# Side-chain substitutions in a nanobody against an immunity 52 family protein

## The starting design

The starting design is a 116-residue nanobody (VHH), modelled against an immunity 52 family protein from Cystobacterineae.

Target sequence: MTPRPGWLPNSCLLYPPEEPPVAARLLRAPPLASILRAMVRAWEPEWSIATSHEHRDSVTASGEAGTFVGWLAYFSHGRGAQPPLPPSVQLESVEDLGTLVLLTPERFTLANPTHVELAREVSERLSQAGLLSPLLPGSS

Starting nanobody: QVQLQESGGGLVQAGGSLRLSCVASGRIDDSWMPVWFRQAPGKERKFVAAIYRGRINYAESVKGRFTISRDNAKNTVHLQMNSLKPEDTAVYYCHSIDMDTLEDYWGKGTQVTVSS

Co-folded model of the target and the binder:
């Protein structure tokens, strides 16, 4: 399955390939975060995600942009204030544009129940903070 | 395995023009996303322009003056820079991401110097 980046005016969705040899390189947090930061700088989305199709399908029936989190997620400052998250979650600023949220430094997998519970807790906190609202169609 | 090589930099007076080229050693098609970045001395590398499948974006500071384009037949991406200002002085880097595989590559950069 090839990656299918989302080119909506206000979102970028990255699904790294899971086949070797690409998976050995890209299913690691630092390289994937570097690509997501480049996309954020280039397109200034409101919300972005990098995760597997399997994870996306497990957490959302509709896949509606803006409404879910993945292994890596990005939220522009305009979406709202970042709530407290569990201490294992890494937060990184992307210039003055927004915040990158990294669930786990190792590869996120649905086979790991600790990963799954962390993602559920993070999603709940972000939802309660208003950061997982559907994206509105861009006016410009 | 793909290598990117920038060219077209140089010294130019304010108000002048330069055209940068980025040539890839392998085939580039519509699955690739070229991005131009620039880095002034002592500053962070900053976004300049990107093109992907008919979508183009520019940094606000260059809108109306710079134009990104691509020529897939020649494996080349261009940045036409008009109305240059001393603030445009930087090393310009070509970055490309293969959006099918998420492999990315950087060129070594080309110096642009704009004198007043």
């Amino acid at each position: 399955m090839t990656p299918r980046p989302g080119w909506l005016p206000n979102s970028c969705l990255l699904y790294p390939p899971e086949e070797p040899p690409v998976a050995a390189r890209l299913l690691r947090a630092p390289p994937l975060a570097s690509i997501l930061r480049a996309m954020v700088r280039a397109w200034e989305p409101e919300w972005s995600i990098a995760t597997s199709h399997e994870h996306r399908d497990s957490v959302t029936a509709s896949g509606e942009a803006g409404t879910f989190v993945g292994w890596l997620a990005y939220f522009s400052h305009g979406r709202g204030a970042q709530p407290p998250l569990p201490p294992s979650v890494q937060l990184e600023s992307v210039e003055d544009l927004g915040t990158l949220v990294l669930l786990t430094p190792e590869r996120f997998t649905l086979a790991n129940p600790t990963h799954v519970e962390l993602a559920r807790e993070v999603s709940e906190r972000l939802s309660q903070a208003g950061l997982l609202s559907p994206l509105l169609p861009g006016s410009s | 395995q793909v290598q990117l090589q920038e060219s077209g930099g140089g010294l130019v007076q304010a108000g002048g023009s330069l055209r940068l080229s980025c040539v890839a050693s392998g085939r580039i098609d519509d699955s690739w996303m070229p991005v131009w970045f620039r880095q002034a001395p002592g500053k962070e590398r900053k976004f300049v322009a990107a093109i992907y499948r008919g979508r183009i974006n520019y940094a606000e500071s260059v809108k109306g003056r710079f134009t990104i384009s691509r020529d897939n037949a020649k494996n080349t991406v261009h940045l036409q820079m008009n109305s240059l200002k001393p603030e445009d002085t930087a090393v310009y880097y070509c970055h490309s991401i293969d959006m099918d595989t998420l492999e990315d590559y950087w060129g070594k950069g080309t110096q642009v110097t704009v004198s007043s």

Numbering runs sequentially along each chain, without an antibody scheme. All structures and effects on binding are computed rather than measured.

The nanobody sits on a largely helical, hydrophobic surface. Its CDR2 residues Ala50, Arg55 and Asn57 gather around target Trp43, and Asn57 also hydrogen-bonds to the backbone of target Ala42. Met33 in CDR1 lies against target Met39 and Trp43, while framework Phe47 covers target Arg41 and Ala42. From CDR3, Ile97 meets target Ile35, Met99 meets target Met39, and Leu102 reaches target Leu14 and Pro16.

Each mutant carries substitutions in the nanobody and is compared with the best design so far, from which it is made.

## L102H and E103D

In CDR3, Leu102 rests on target Leu14 and Pro16, and Glu103 grazes target Val22, Arg25 and Leu26. Changing them to histidine and aspartate is predicted to be strongly deleterious. No reliable pose emerges. A polar ring may suit this hydrophobic patch poorly, although the shorter acid could also contribute.

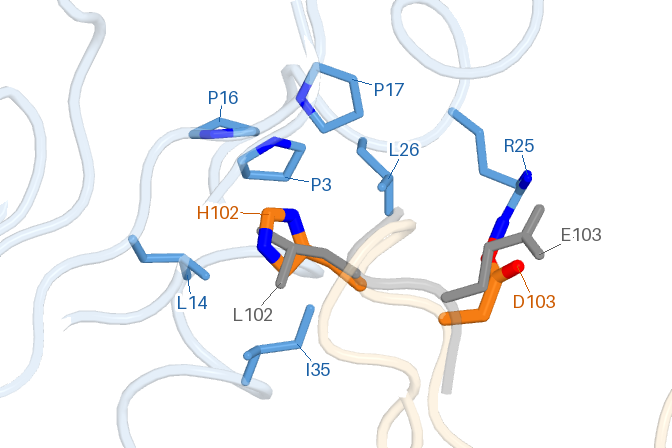
L102H and E103D near target Leu14, Pro16 and Arg25, with old side chains gray, new ones orange and target residues blue. These views use one predicted model apiece and draw its polar contacts as dashes; the description keeps to bonds found in a majority of the models.

## M99F and D104E

Met99 lies against target Met39, while Asp104 only brushes target Ile35. This pair of substitutions is predicted to be beneficial and is carried forward. Phe99 keeps the Met39 contact and adds target Pro5. Glu104 hydrogen-bonds to target Ser34 and lies along Ser34 and Ile35, while binder Met33 loses Met39. Both a broader hydrophobic face and a longer reach could help.

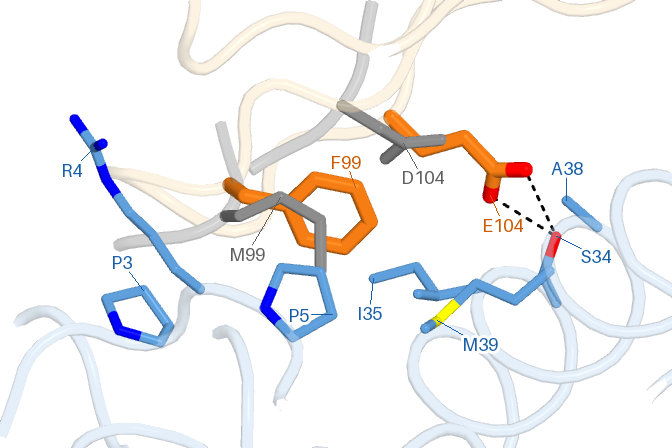
M99F and D104E with target Pro5, Ser34, Ile35 and Met39.

## R55I and I97M

Arg55 now lies against target Trp7 and Trp43, and Ile97 against target Ile35. With isoleucine and methionine in their places, the effect is predicted to be strongly deleterious. The complex cannot be modelled with confidence. Arginine's long chain and flat, charged tip suit tryptophan rings, so its loss is a plausible cause, but I97M is not tested separately.

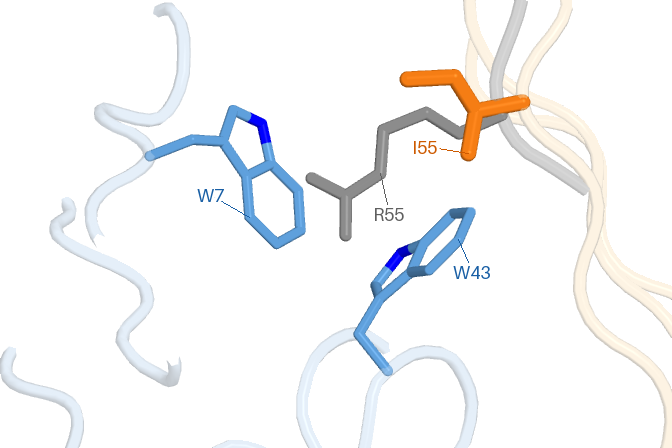
R55I beside target Trp7 and Trp43, with the mutant laid onto the earlier design's pose.

## I56L

Ile56 in CDR2 makes only glancing contact with target Trp43. Its isomer leucine is predicted to be neutral and is not retained. Leu56 is equally peripheral, and binder Met33 regains target Met39. Branching probably matters little where so little of the side chain meets the target.

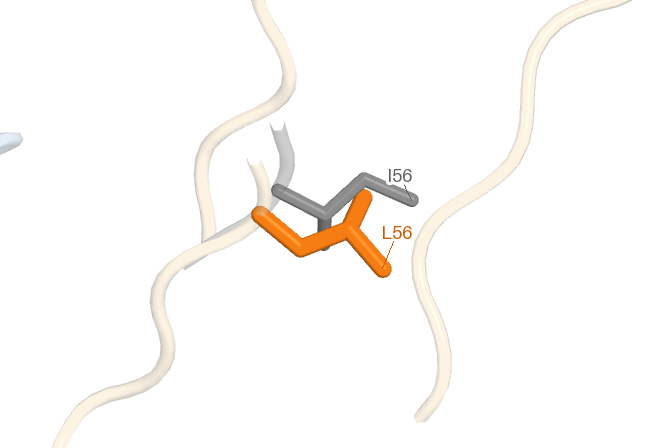
I56L, with no target residue close enough to be drawn.

## A50V and Y52N

Ala50 sits against target Trp43, and Tyr52 touches both that residue and target Trp7. The double substitution is predicted to be strongly deleterious, leaving no dependable pose. Valine may crowd a space that fits a methyl group, while asparagine removes an aromatic partner for the tryptophans. Either could be responsible.

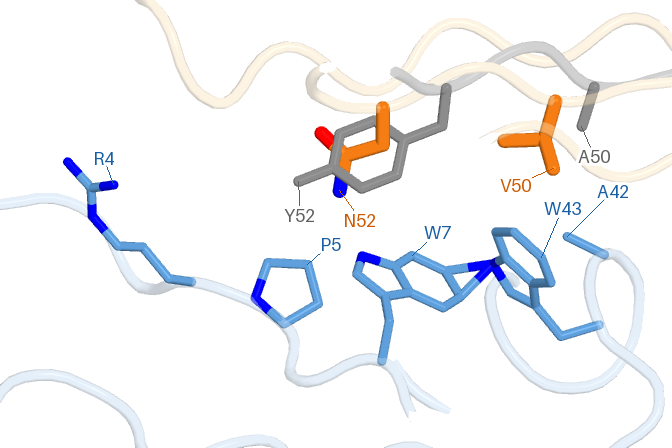
A50V and Y52N near target Trp7, Ala42 and Trp43.

## R53K and E104D

Arg53 is close to the like-charged target Arg4, and Glu104 touches target Ile35 and hydrogen-bonds to Ser34. Both substitutions preserve charge. Together they are predicted to be strongly deleterious. Lys53 has no steady partner, and Asp104 reaches only Ile35. Elsewhere, binder Tyr52 loses target Trp43 and binder Val35 gains target Ala42. The weakened packing around Trp43 may matter as much as the shortened acid.

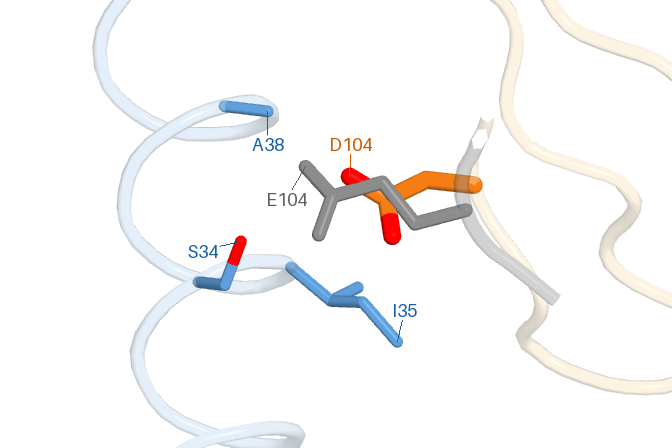
E104D beside target Ser34, Ile35 and Ala38.

## Y52R and I97V

Here Tyr52, against target Trp7 and Trp43, becomes arginine, and Ile97, against target Ile35, becomes valine. The mutant is predicted to be strongly deleterious, and its placement on the target is uncertain. A flexible cation may be a poor replacement for the ring, and valine offers less hydrophobic surface.

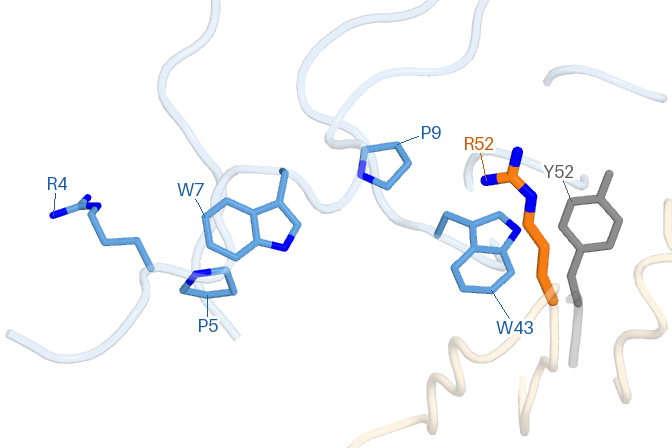
Y52R near target Arg4, Trp7 and Trp43.

## Y52F

Phenylalanine removes only the hydroxyl from Tyr52, the neighbor of target Trp7 and Trp43. The change is predicted to be neutral, so tyrosine stays. Phe52 holds Trp43 but loses Trp7, while binder Met33 picks up target Met39 and binder Leu102 picks up target Ile35. The ring appears to matter more than the hydroxyl.

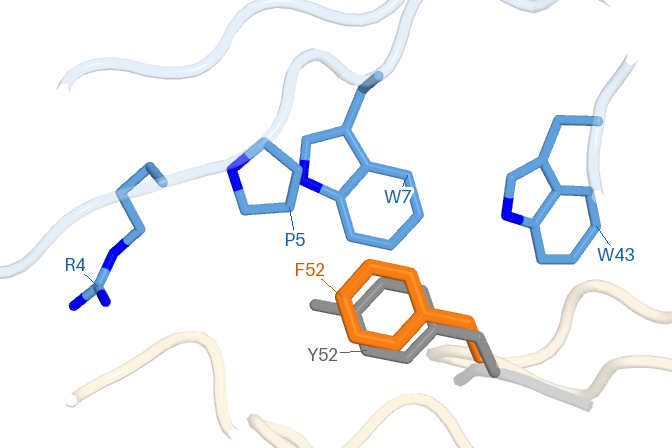
Y52F with target Trp7 and Trp43.

## T101Y

Thr101 in CDR3 makes a backbone hydrogen bond to target Arg25. Tyrosine here is predicted to be beneficial, and the mutant becomes the best design so far. The bond persists, binder Arg45 gains a backbone hydrogen bond to target Arg41, and binder Leu102 adds target Ile35. The new ring has no steady contact of its own, so any benefit is probably indirect, perhaps through how the loop settles.

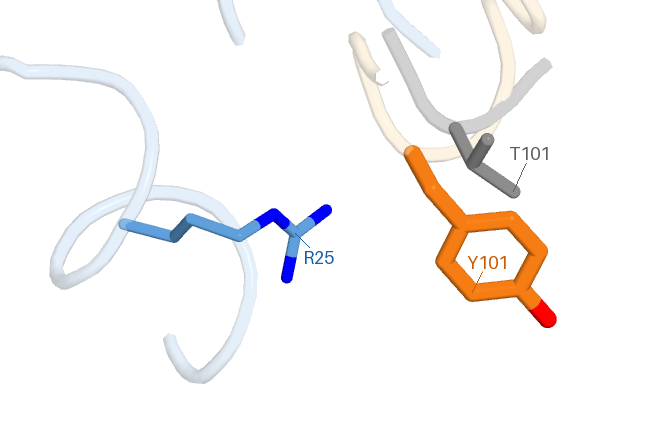
T101Y beside target Arg25.

## R53K and R55S

Arg53 touches target Arg4 despite their shared charge, and Arg55 spans target Trp7 and Trp43. Replacing them with lysine and serine is predicted to be strongly deleterious. Lys53 makes no lasting contact, and Ser55 keeps only Trp43. Serine seems too short to bridge the tryptophans. However, both mutants containing R53K fare badly, so lysine may share the blame.

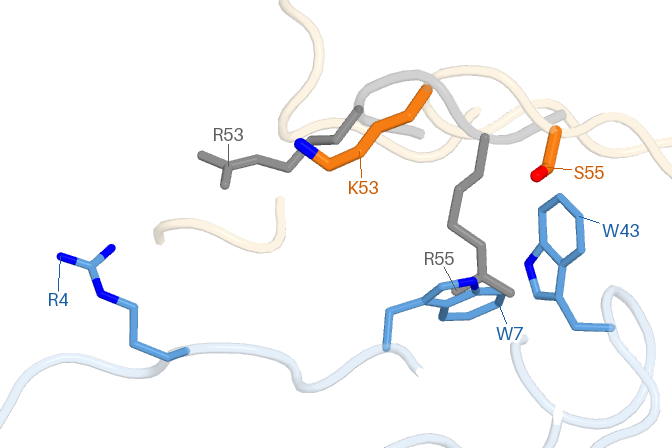
R53K and R55S with target Arg4, Trp7 and Trp43.

## P34H and D100T

Pro34 in CDR1 has no steady target contact, whereas Asp100 in CDR3 forms a salt bridge with target Arg4. Histidine and threonine at these positions are predicted to be beneficial, and both are kept. His34 also lacks a target partner, and Thr100 trades the salt bridge for a light touch on target Val22.

Binder Met33 gains target Ala38, binder Glu104 packs less against target Ser34, and binder Arg53 is no longer close to the charge of Arg4. Relief of that repulsion may help, but the contacts do not clearly explain the gain.

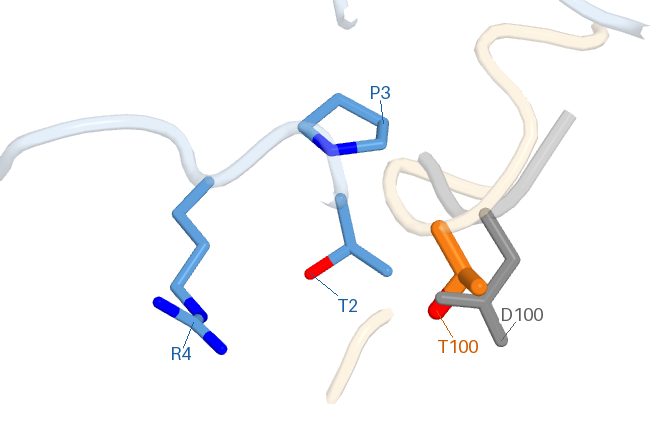
D100T near target Thr2, Pro3 and Arg4.

## I56V and I97V

Ile56 skims target Trp43, and Ile97 rests on target Ile35. Trimming both to valine is predicted to be deleterious. Each valine keeps its predecessor's contact, but binder Leu102 loses target Leu14. A smaller residue at 97 may support CDR3 less well, though I56V cannot be excluded.

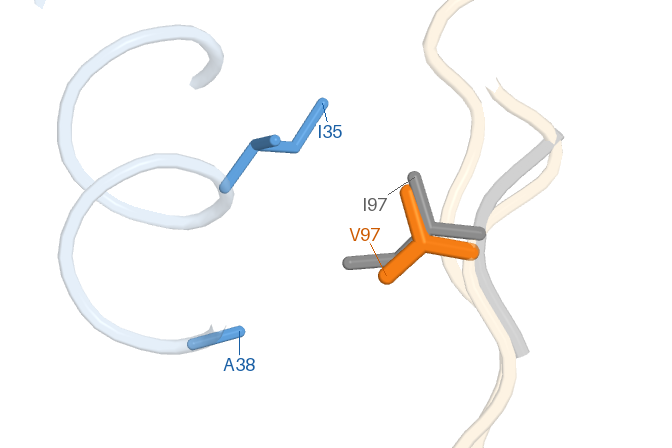
I97V with target Ile35 and Ala38.

## R55N and I97V

Asparagine replaces Arg55, which bridges target Trp7 and Trp43, and valine replaces Ile97 beside target Ile35. The combination is predicted to be deleterious. Asn55 reaches only Trp43, and Val97 still meets Ile35. Binder Leu102 again loses target Leu14, which suggests that this shift follows from the shared I97V. Losing Trp7 may add to the cost.

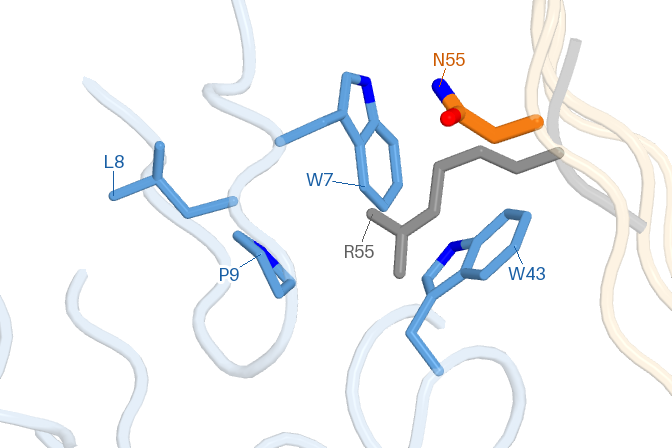
R55N near target Trp7 and Trp43.

## Y101E and E104A

Tyr101 has a backbone hydrogen bond to target Arg25, and Glu104 hydrogen-bonds to target Ser34. Glutamate and alanine in their places are predicted to be neutral, and neither is adopted. Glu101 finds no steady partner, and Ala104 just grazes target Ile35. Both bonds disappear at no evident cost, so neither seems essential, unless the two substitutions offset each other.

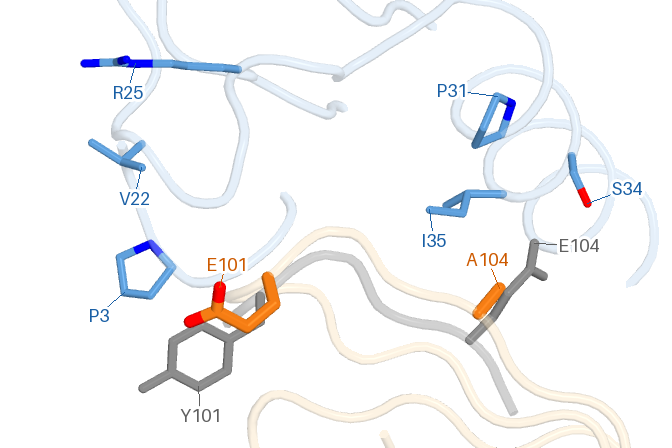
Y101E and E104A with target Arg25, Ser34 and Ile35.

## N57F

Asn57 hydrogen-bonds to the backbone of target Ala42 and lies against target Trp43. On its own, phenylalanine is predicted to be strongly deleterious. No trustworthy pose remains. The ring cannot make the hydrogen bond and is probably too bulky for a site so near the target's backbone.

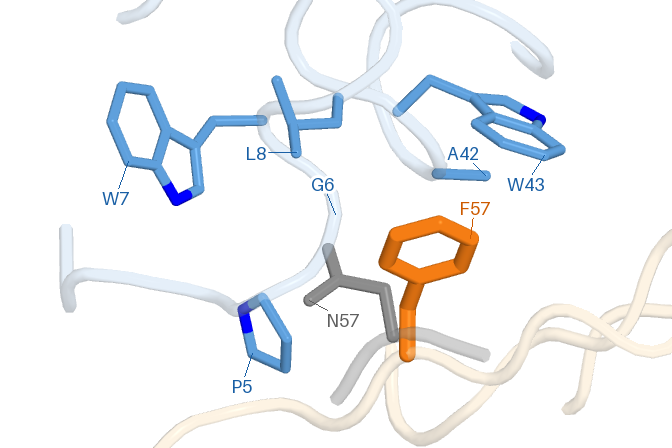
N57F near target Trp7, Ala42 and Trp43.

## M33Y and Y101T

Met33 nestles against target Ala38, Met39 and Trp43, while Tyr101 makes its backbone hydrogen bond to target Arg25. Tyrosine at 33 with a return to threonine at 101 is predicted to be strongly deleterious. The mutant has no well-defined pose. Earlier designs dock with Thr101, so the likelier cause is a rigid ring where flexible methionine had fitted.

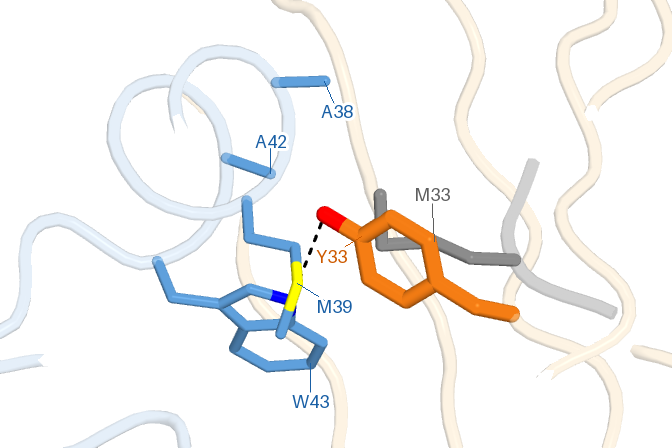
M33Y against target Ala38, Met39 and Trp43.

## Y52P and F99L

Tyr52 now touches target Trp43, and Phe99 covers target Leu14 and Met39. Exchanging these aromatics for proline and leucine is predicted to be strongly deleterious. Pro52 still meets Trp43, but Leu99 keeps only Met39. Binder Asn57 loses its packing against Trp43, and binder Leu102 loses target Ile35. Proline may distort CDR2, while leucine probably fills less of the hydrophobic surface.

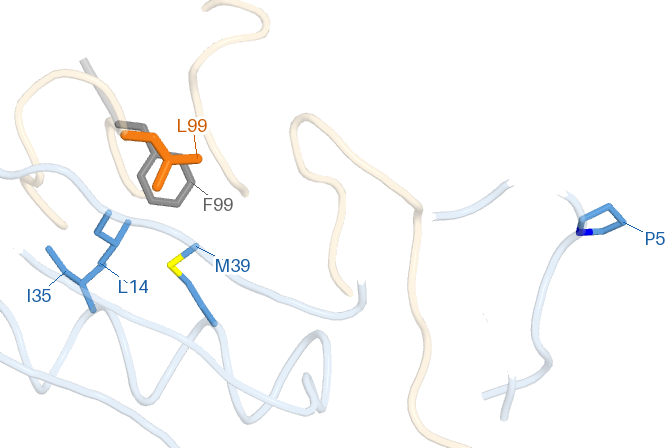
F99L near target Leu14, Ile35 and Met39.

## A50E and Y52W

Ala50 fits against target Ala42 and Trp43, with Tyr52 also on Trp43. Enlarging them to glutamate and tryptophan is predicted to be strongly deleterious. The pose shifts, with Glu50 forming a salt bridge to target Arg41 and Trp52 still touching Trp43. Binder Met33 loses target Met39 and Trp43, and binder Phe37 loses Arg41. The added bulk appears to displace packing that the salt bridge cannot replace.

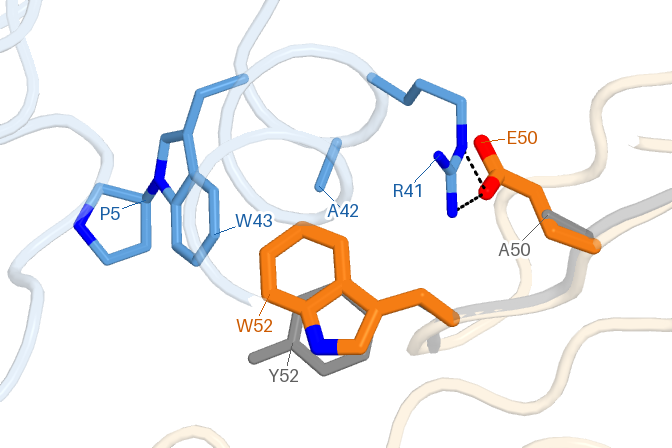
A50E and Y52W near target Arg41, Ala42 and Trp43, with the old binder laid onto the new pose.

## The final design

The best design overall carries P34H, M99F, D100T, T101Y and D104E. It is predicted to bind far better than the starting design, and its interface is modelled with confidence.

Final nanobody: QVQLQESGGGLVQAGGSLRLSCVASGRIDDSWMHVWFRQAPGKERKFVAAIYRGRINYAESVKGRFTISRDNAKNTVHLQMNSLKPEDTAVYYCHSIDFTYLEEYWGKGTQVTVSS

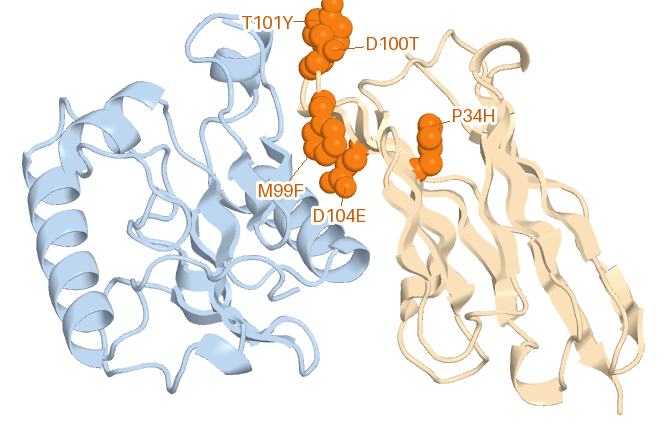
The final complex, with the target pale blue, the binder pale orange and side chains that differ from the start as orange spheres.

## What this target wants from a binder

Around target Trp43 and its neighbors, the predictions favor a close fit: flexible Met33, small Ala50, tyrosine or phenylalanine at 52, long Arg55 reaching target Trp7, and Asn57 bonding to the backbone of target Ala42. Framework Phe37, Arg45 and Phe47 complete this side of the interface at target Arg41.

In CDR3, they favor hydrophobic side chains of sufficient size: Ile97 on target Ile35, Phe99 across target Leu14 and Met39, and Leu102 in the patch formed by target Leu14, Pro16, Pro17, Val22, Leu26 and Ile35. Beside these, Glu103 forms a salt bridge with target Arg25. Positions 56, 101 and 104 tolerate some variation, and the salt bridge from position 100 appears dispensable.

The predictions disfavor extra bulk at 33, 50 and 57, loss of the ring at 52, shorter side chains at 55, 97 and 99, lysine at 53, and a polar residue at 102. Most of these lessons come from paired substitutions and remain inferences, with only N57F isolated. Overall, the modelled interface rewards well-fitted hydrophobic and aromatic packing more consistently than charge pairing.